Mutating a helical minibinder against glyoxalase

The starting design is a 90-residue minibinder with three helices, and it has no well-defined position on its target, a glyoxalase.

Target sequence: MTDVSLITYTVTDLAAAKRFFGELIGAEPYADMPGYVGYRSGEIEIGLVPNAAKSEPDALPYWTVRDIAASVHALVDAGGTIVQEIRDVGYGLLVASVQDPNGAIVGLRQPPG

Starting sequence: NQQEQEEEQQQQQLEYIAESVDWMEKQARKKLKNNPGLSPEERKREIRRMMQQLDNFELVQIRRLRGSPLEREAERMMLSLREQFRRLAQ

All structures and effects here come from computer prediction, and none is confirmed by experiment. Each step mutates the binder and is compared with the parent, the best design up to that point.

1. What happens with Q9D in helix 1 and N56Y in helix 2? Result: The pair is predicted to diminish binding and is dropped. Neither the parent nor the variant settles reliably on the target, so contacts cannot explain the effect of the added acid and aromatic ring.

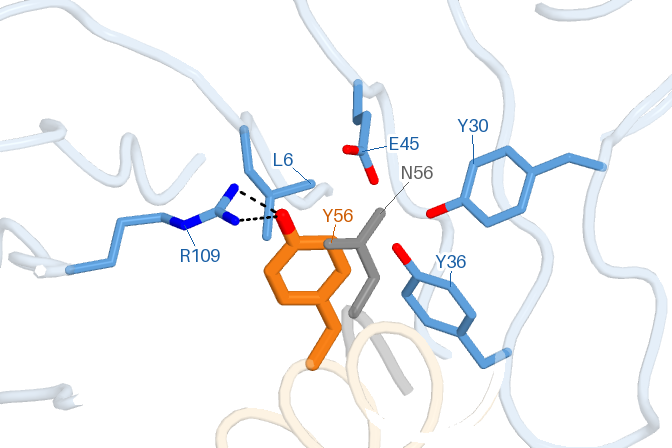
N56Y near target Tyr36, Glu45 and Arg109, with the old side chain gray, the new one orange and target residues blue. In every panel, a dashed line is a polar contact in that particular model; the discussion ignores those that don't recur across predictions.

2. What if Q9D is combined with E58R, a charge reversal in helix 2? Result: Predicted binding is about the same, and the parent stays. The binder's placement remains too uncertain to assign contacts to either position.

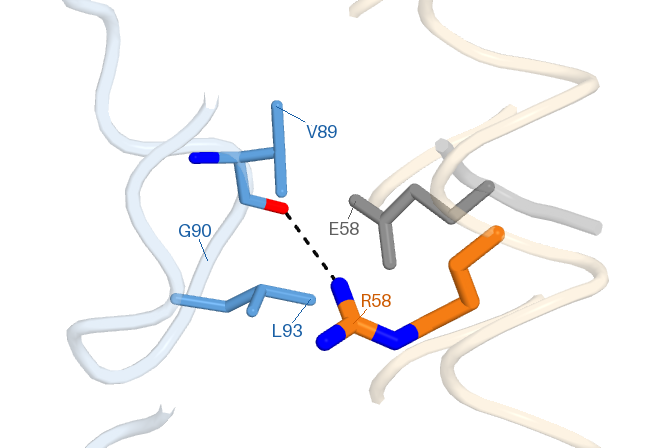
E58R near target Val89, Gly90 and Leu93.

3. How does the design respond to R64Q in helix 2 and R66A in the following loop? Result: These mutations are predicted to boost binding and are kept. The binder now takes a definite position, with Gln64 against the target's Asn51 and Ala66 grazing its Arg87. Removing two long, positive side chains may ease crowding or repulsion near that arginine, though their separate effects are unknown.

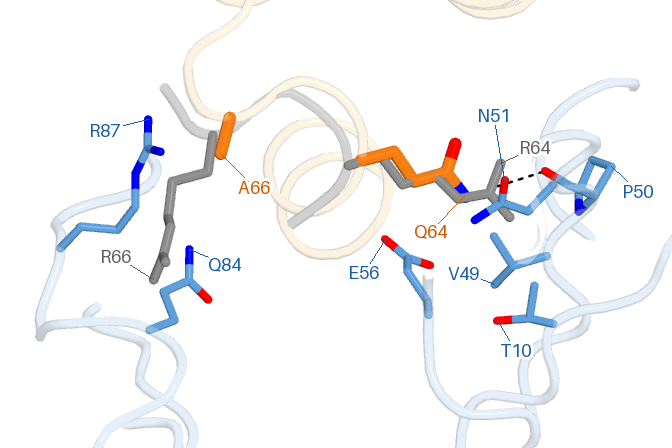
R64Q and R66A with target residues including Asn51, Glu56 and Arg87.

4. What follows from N56F together with R86N in helix 3? Result: The pair is predicted to diminish binding greatly and is discarded. In the parent, Asn56 hydrogen-bonds to the target's Glu45 and Arg109 and lies against its Tyr36, while Arg86 rests on the target's Tyr91. The variant loses its defined placement. Phenylalanine cannot make those hydrogen bonds, and the tyrosine in step 1 also accompanies a decline, so position 56 may tolerate rings poorly.

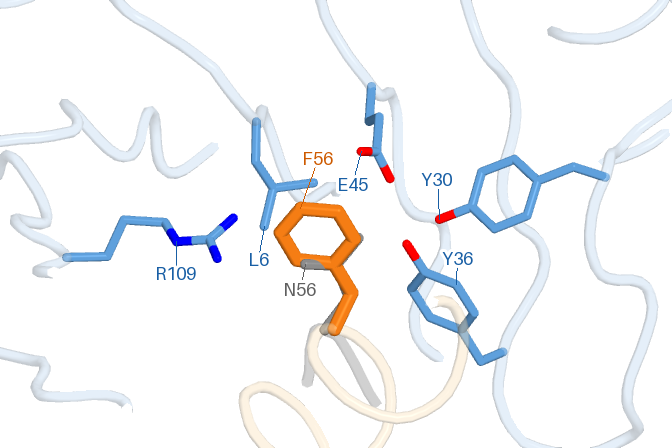
N56F near target Tyr36, Glu45 and Arg109.

5. What do Q9R and E58M do? Result: Together they are predicted to boost binding, giving a new parent. Gln9 only rests on the target's Ala53, whereas Arg9 lies along Asn51, Ala52 and Ala53 and forms backbone hydrogen bonds with Asn51. Met58 trades glutamate's contact with target Val89 for one with Tyr91, a plausible partner for a nonpolar chain. The binder's Gln13 and Tyr16 also engage target Asn51, and its Asp55 hydrogen-bonds to Tyr91, although some packing by helix 2 is lost.

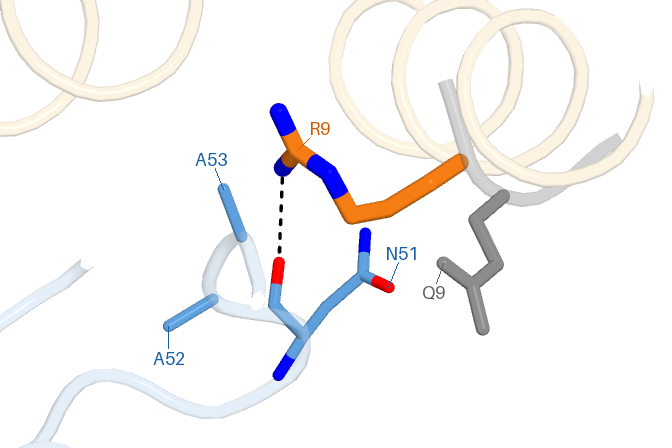
Q9R beside target Asn51, Ala52 and Ala53.

6. What comes of Q53D in helix 2 plus E75K in helix 3? Result: A boost in binding is predicted, and both carry forward. Asp53 keeps glutamine's packing on the target's Tyr30 and adds a salt bridge to Arg40, at the price of sitting near the like-charged Glu45. Glu75 only brushes target Val89 and Gly90, while Lys75 donates a hydrogen bond to the backbone of Asp88. Either new interaction could account for the gain.

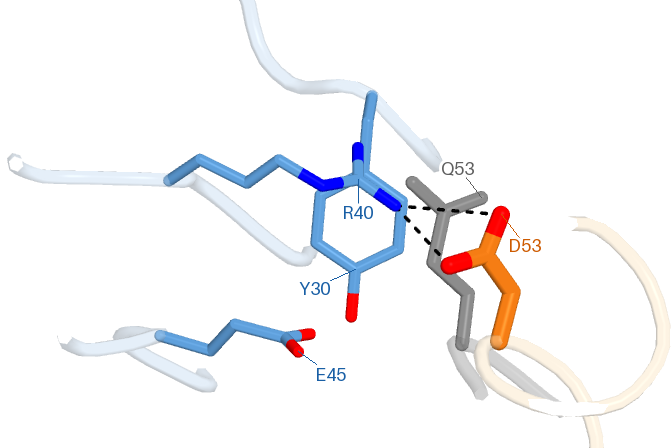
Q53D among target Tyr30, Arg40 and Glu45.

7. How do D53W and N56S, both in helix 2, affect the interface? Result: They are predicted to boost binding and join the parent. Trp53 still packs on the target's Tyr30, shedding both the salt bridge to Arg40 and the unfavorable approach to Glu45. Ser56 preserves asparagine's hydrogen bonds to target Glu45 and Arg109. A smaller polar side chain may fit between these charges more easily, but this step cannot divide the credit.

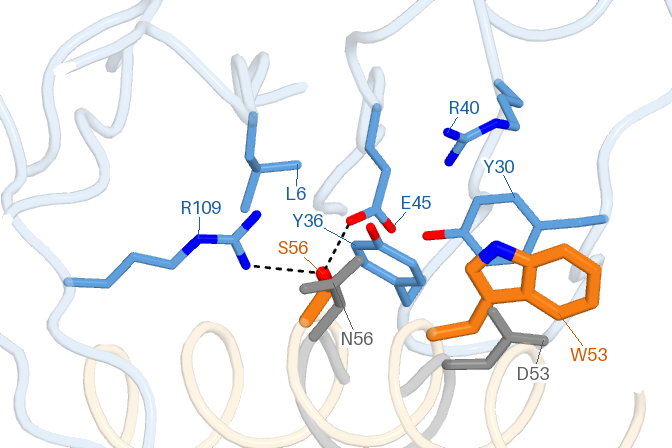
N56S and D53W with target residues including Tyr30, Arg40, Glu45 and Arg109.

8. What is the effect of E19Q in helix 1 with F57V in helix 2? Result: This combination is predicted to boost binding and is retained. Residue 19 just skims the target's Pro34 before and after. Val57 packs on target Met33 and Tyr36, as phenylalanine does. Its smaller size may let the helix settle better, since the binder's Met58 gains contact with target Val89 and its Gln61 with Tyr36. The removed charge could also contribute.

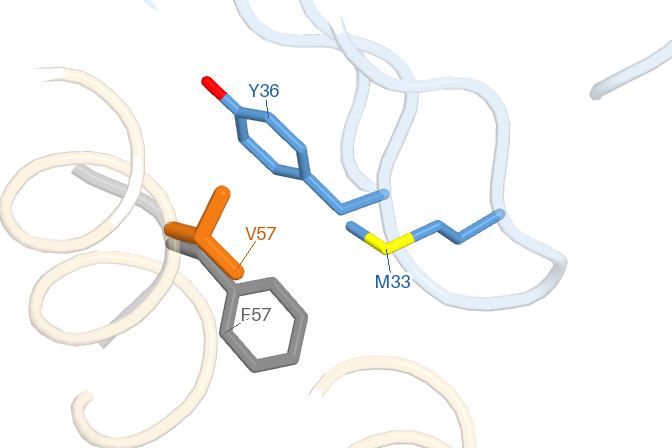
F57V beside target Met33 and Tyr36.

9. What about S20N in helix 1 and Q52E in helix 2? Result: The prediction is essentially unchanged, so neither is adopted. Asn20 rests on the target's Met33 just as serine does. Residue 52 hardly reaches target Glu45 in either form, which may be why an added negative charge is tolerated.

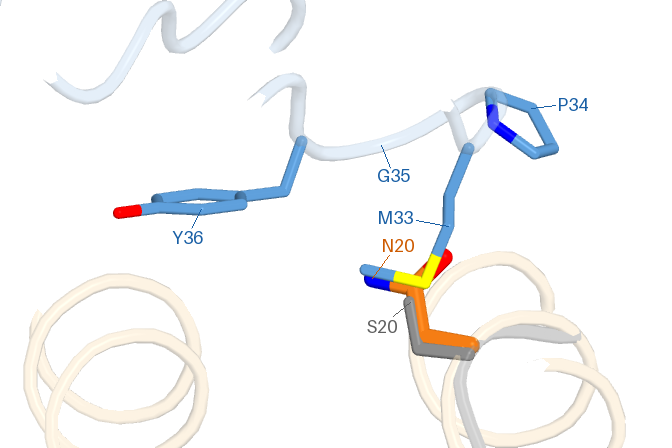
S20N near target Met33, Pro34, Gly35 and Tyr36.

10. How does the binder fare with Y16Q in helix 1 and R63E in helix 2? Result: The two are predicted to diminish binding sharply, and the parent stands. Tyr16 covers the target's Pro34, Gly35 and Asn51, whereas glutamine only grazes the first two. Arg63 forms a salt bridge with target Glu56 and a hydrogen bond with Gln84; Glu63 gives up both and pairs with Arg87 instead. The binder's Arg9 also loses its hydrogen bonds to target Asn51, so the new salt bridge seems poor compensation.

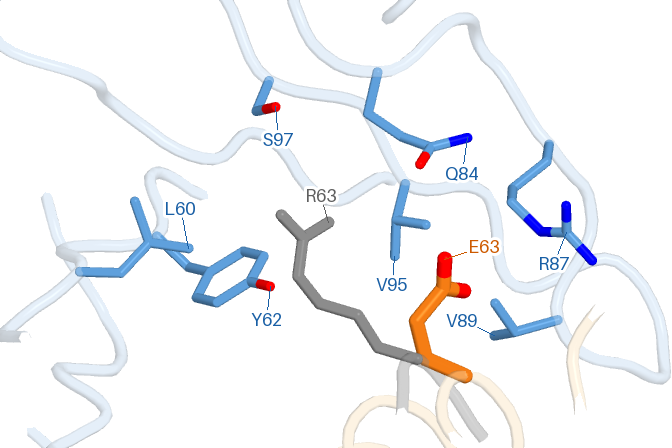
R63E with target residues including Leu60, Gln84, Arg87 and Ser97.

11. What happens when R9K is paired with V57T? Result: Although both are modest chemical changes, they are predicted to diminish binding greatly and are left behind. Lys9 keeps the positive charge but loses arginine's hydrogen bonds to target Asn51 and makes only glancing contact with that loop. Thr57 swaps a methyl for a hydroxyl, keeping target Tyr36 but losing Met33. The binder's Met58 also leaves target Val89 and Tyr91. Matching charge or shape alone appears insufficient at one or both positions.

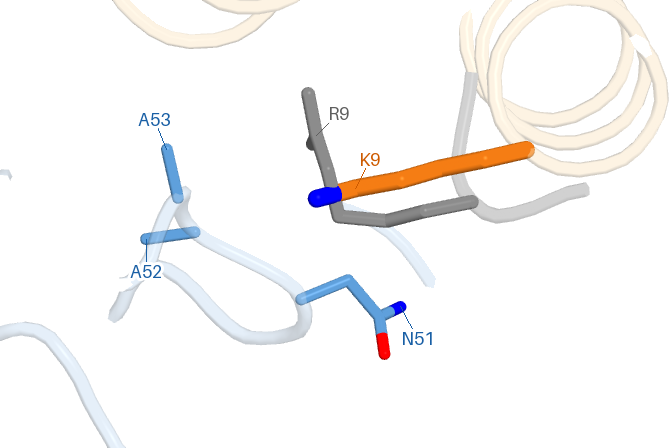
R9K beside target Asn51, Ala52 and Ala53.

12. What does Y16N do on its own? Result: Predicted binding holds about level, and the parent keeps tyrosine. Asn16 retains contact with the target's Gly35 but not with Pro34 or Asn51. The ring therefore seems dispensable, which points to R63E as the likelier cause in step 10, though glutamine is never tested alone here.

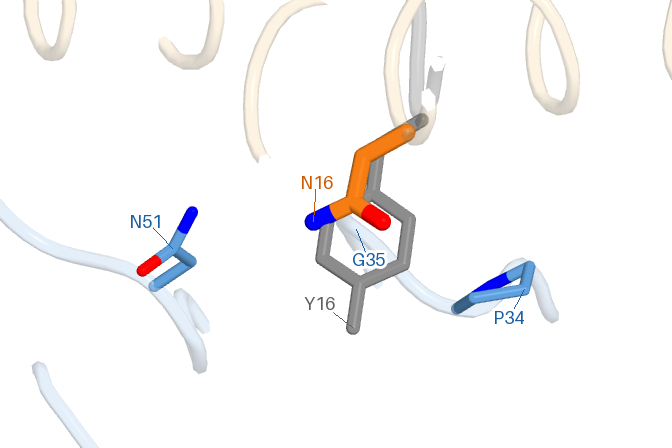
Y16N near target Pro34, Gly35 and Asn51.

13. What results from R9L with E71Y in helix 3? Result: These mutations are predicted to diminish binding severely and are rejected. Leu9 has no lasting contact with the target, and the binder's Gln13 and Tyr16 also let go of target Asn51. Tyr71 exchanges glutamate's salt bridge to target Arg87 for a hydrogen bond to the Asp88 backbone. Together with step 11, this suggests that Arg9 anchors helix 1, although both steps include a second mutation.

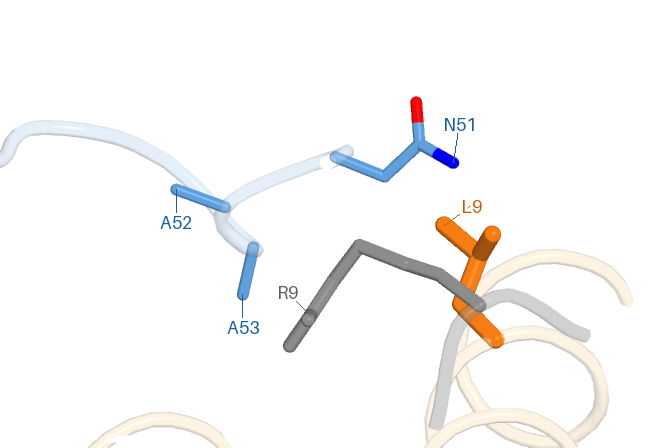
R9L near target Asn51, Ala52 and Ala53.

14. How do S56A and R82D, the latter in helix 3, play out? Result: They are predicted to diminish binding, so the parent remains. Ala56 packs on the target's Leu6 but lacks the hydroxyl that hydrogen-bonds to Glu45 and Arg109. Arg82 lies against target Tyr91, while the shorter Asp82 makes no steady contact, and the binder's Asp55 loses its hold on Tyr91 too. Losses at either site could be responsible.

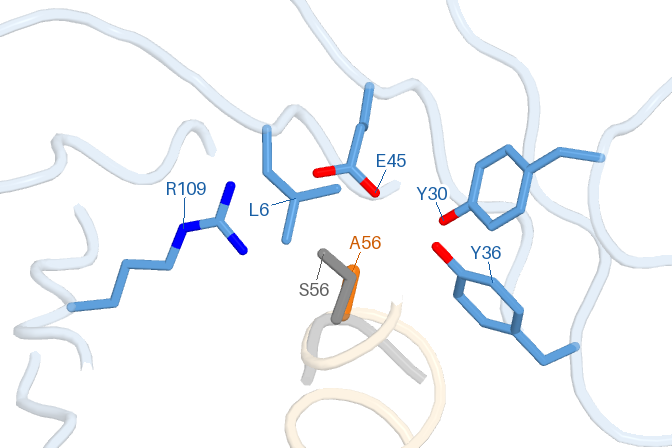
S56A among target Leu6, Glu45 and Arg109.

15. What is the effect of L79N in helix 3? Result: Little change in binding is predicted, and leucine stays. Leu79 packs on the target's Tyr91, while the polar asparagine only brushes Gly90 and Tyr91. This contact seems to contribute little, perhaps because other binder residues also surround that tyrosine.

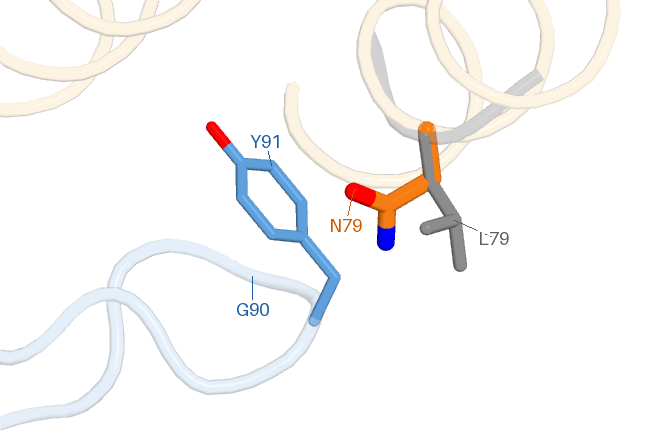
L79N beside target Gly90 and Tyr91.

16. What does M58L change? Result: It leaves predicted binding much as it is and is not taken up. Methionine packs on the target's Val89 and Tyr91, whereas the branched leucine only skims Tyr91. New packing by the binder's Val60 on target Thr8 and its Arg63 on target Leu60 may offset the loss.

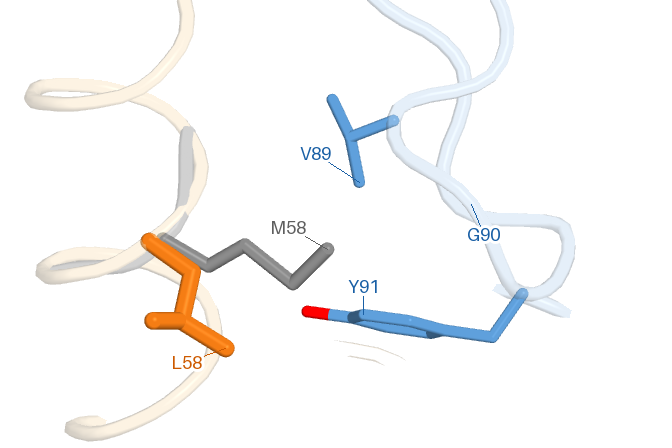
M58L near target Val89, Gly90 and Tyr91.

17. What happens when W53D returns aspartate to position 53? Result: The mutation is predicted to boost binding and is kept. Asp53 holds the contact with target Tyr30 and restores the salt bridge to Arg40, which apparently outweighs the nearness of Glu45. The binder's Val60 and Arg63 also gain packing on target Thr8 and Leu60. This suggests that the gain in step 7 comes from N56S, although the surrounding sequence differs.

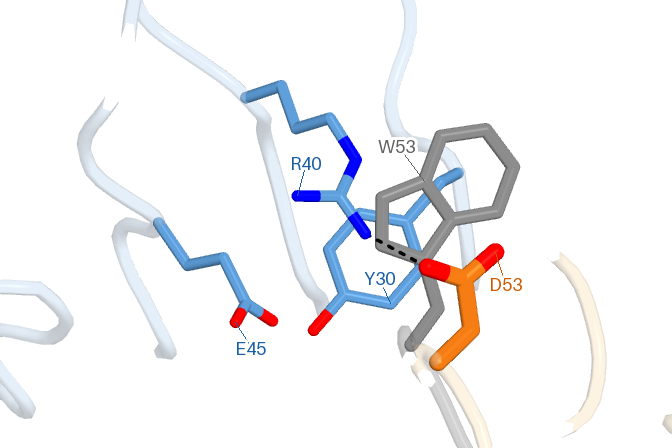
W53D among target Tyr30, Arg40 and Glu45.

The best design overall comes from step 17 and carries Q9R, E19Q, Q53D, N56S, F57V, E58M, R64Q, R66A and E75K. It is predicted to bind far better than the start, with a well-defined interface.

Final sequence: NQQEQEEERQQQQLEYIAQSVDWMEKQARKKLKNNPGLSPEERKREIRRMMQDLDSVMLVQIRQLAGSPLEREAKRMMLSLREQFRRLAQ

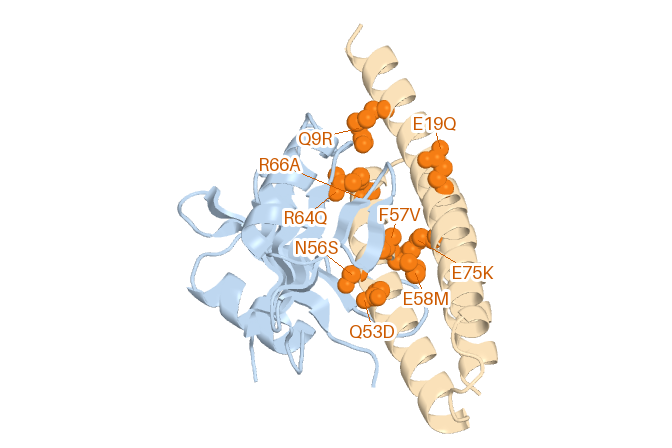
The final complex, with the target pale blue, the binder pale orange and side chains that differ from the start as orange spheres.

The predictions favor a binder whose helix 2 lies across the target's strands. They prefer aspartate at binder position 53, facing target Arg40; a small hydrogen-bonding residue such as serine at 56, between Glu45 and Arg109; and a compact nonpolar residue such as valine at 57, against Met33 and Tyr36. Binder Arg63 pairs with target Glu56, and Gln64 hydrogen-bonds to that residue and to the Ala53 backbone. Only the preference at 53 rests on a single mutation.

On the flanks, the predictions favor arginine at binder position 9, along the target's Asn51 loop, Glu71 opposite target Arg87, and Asp55 and Arg82 around target Tyr91. Binder positions 16, 20, 52, 58 and 79 tolerate at least one substitution. Judging from paired mutations, the choices to avoid are lysine or leucine at 9, aromatic rings or alanine at 56, threonine at 57, acids at 63 or 82, tyrosine at 71, and arginines at both 64 and 66.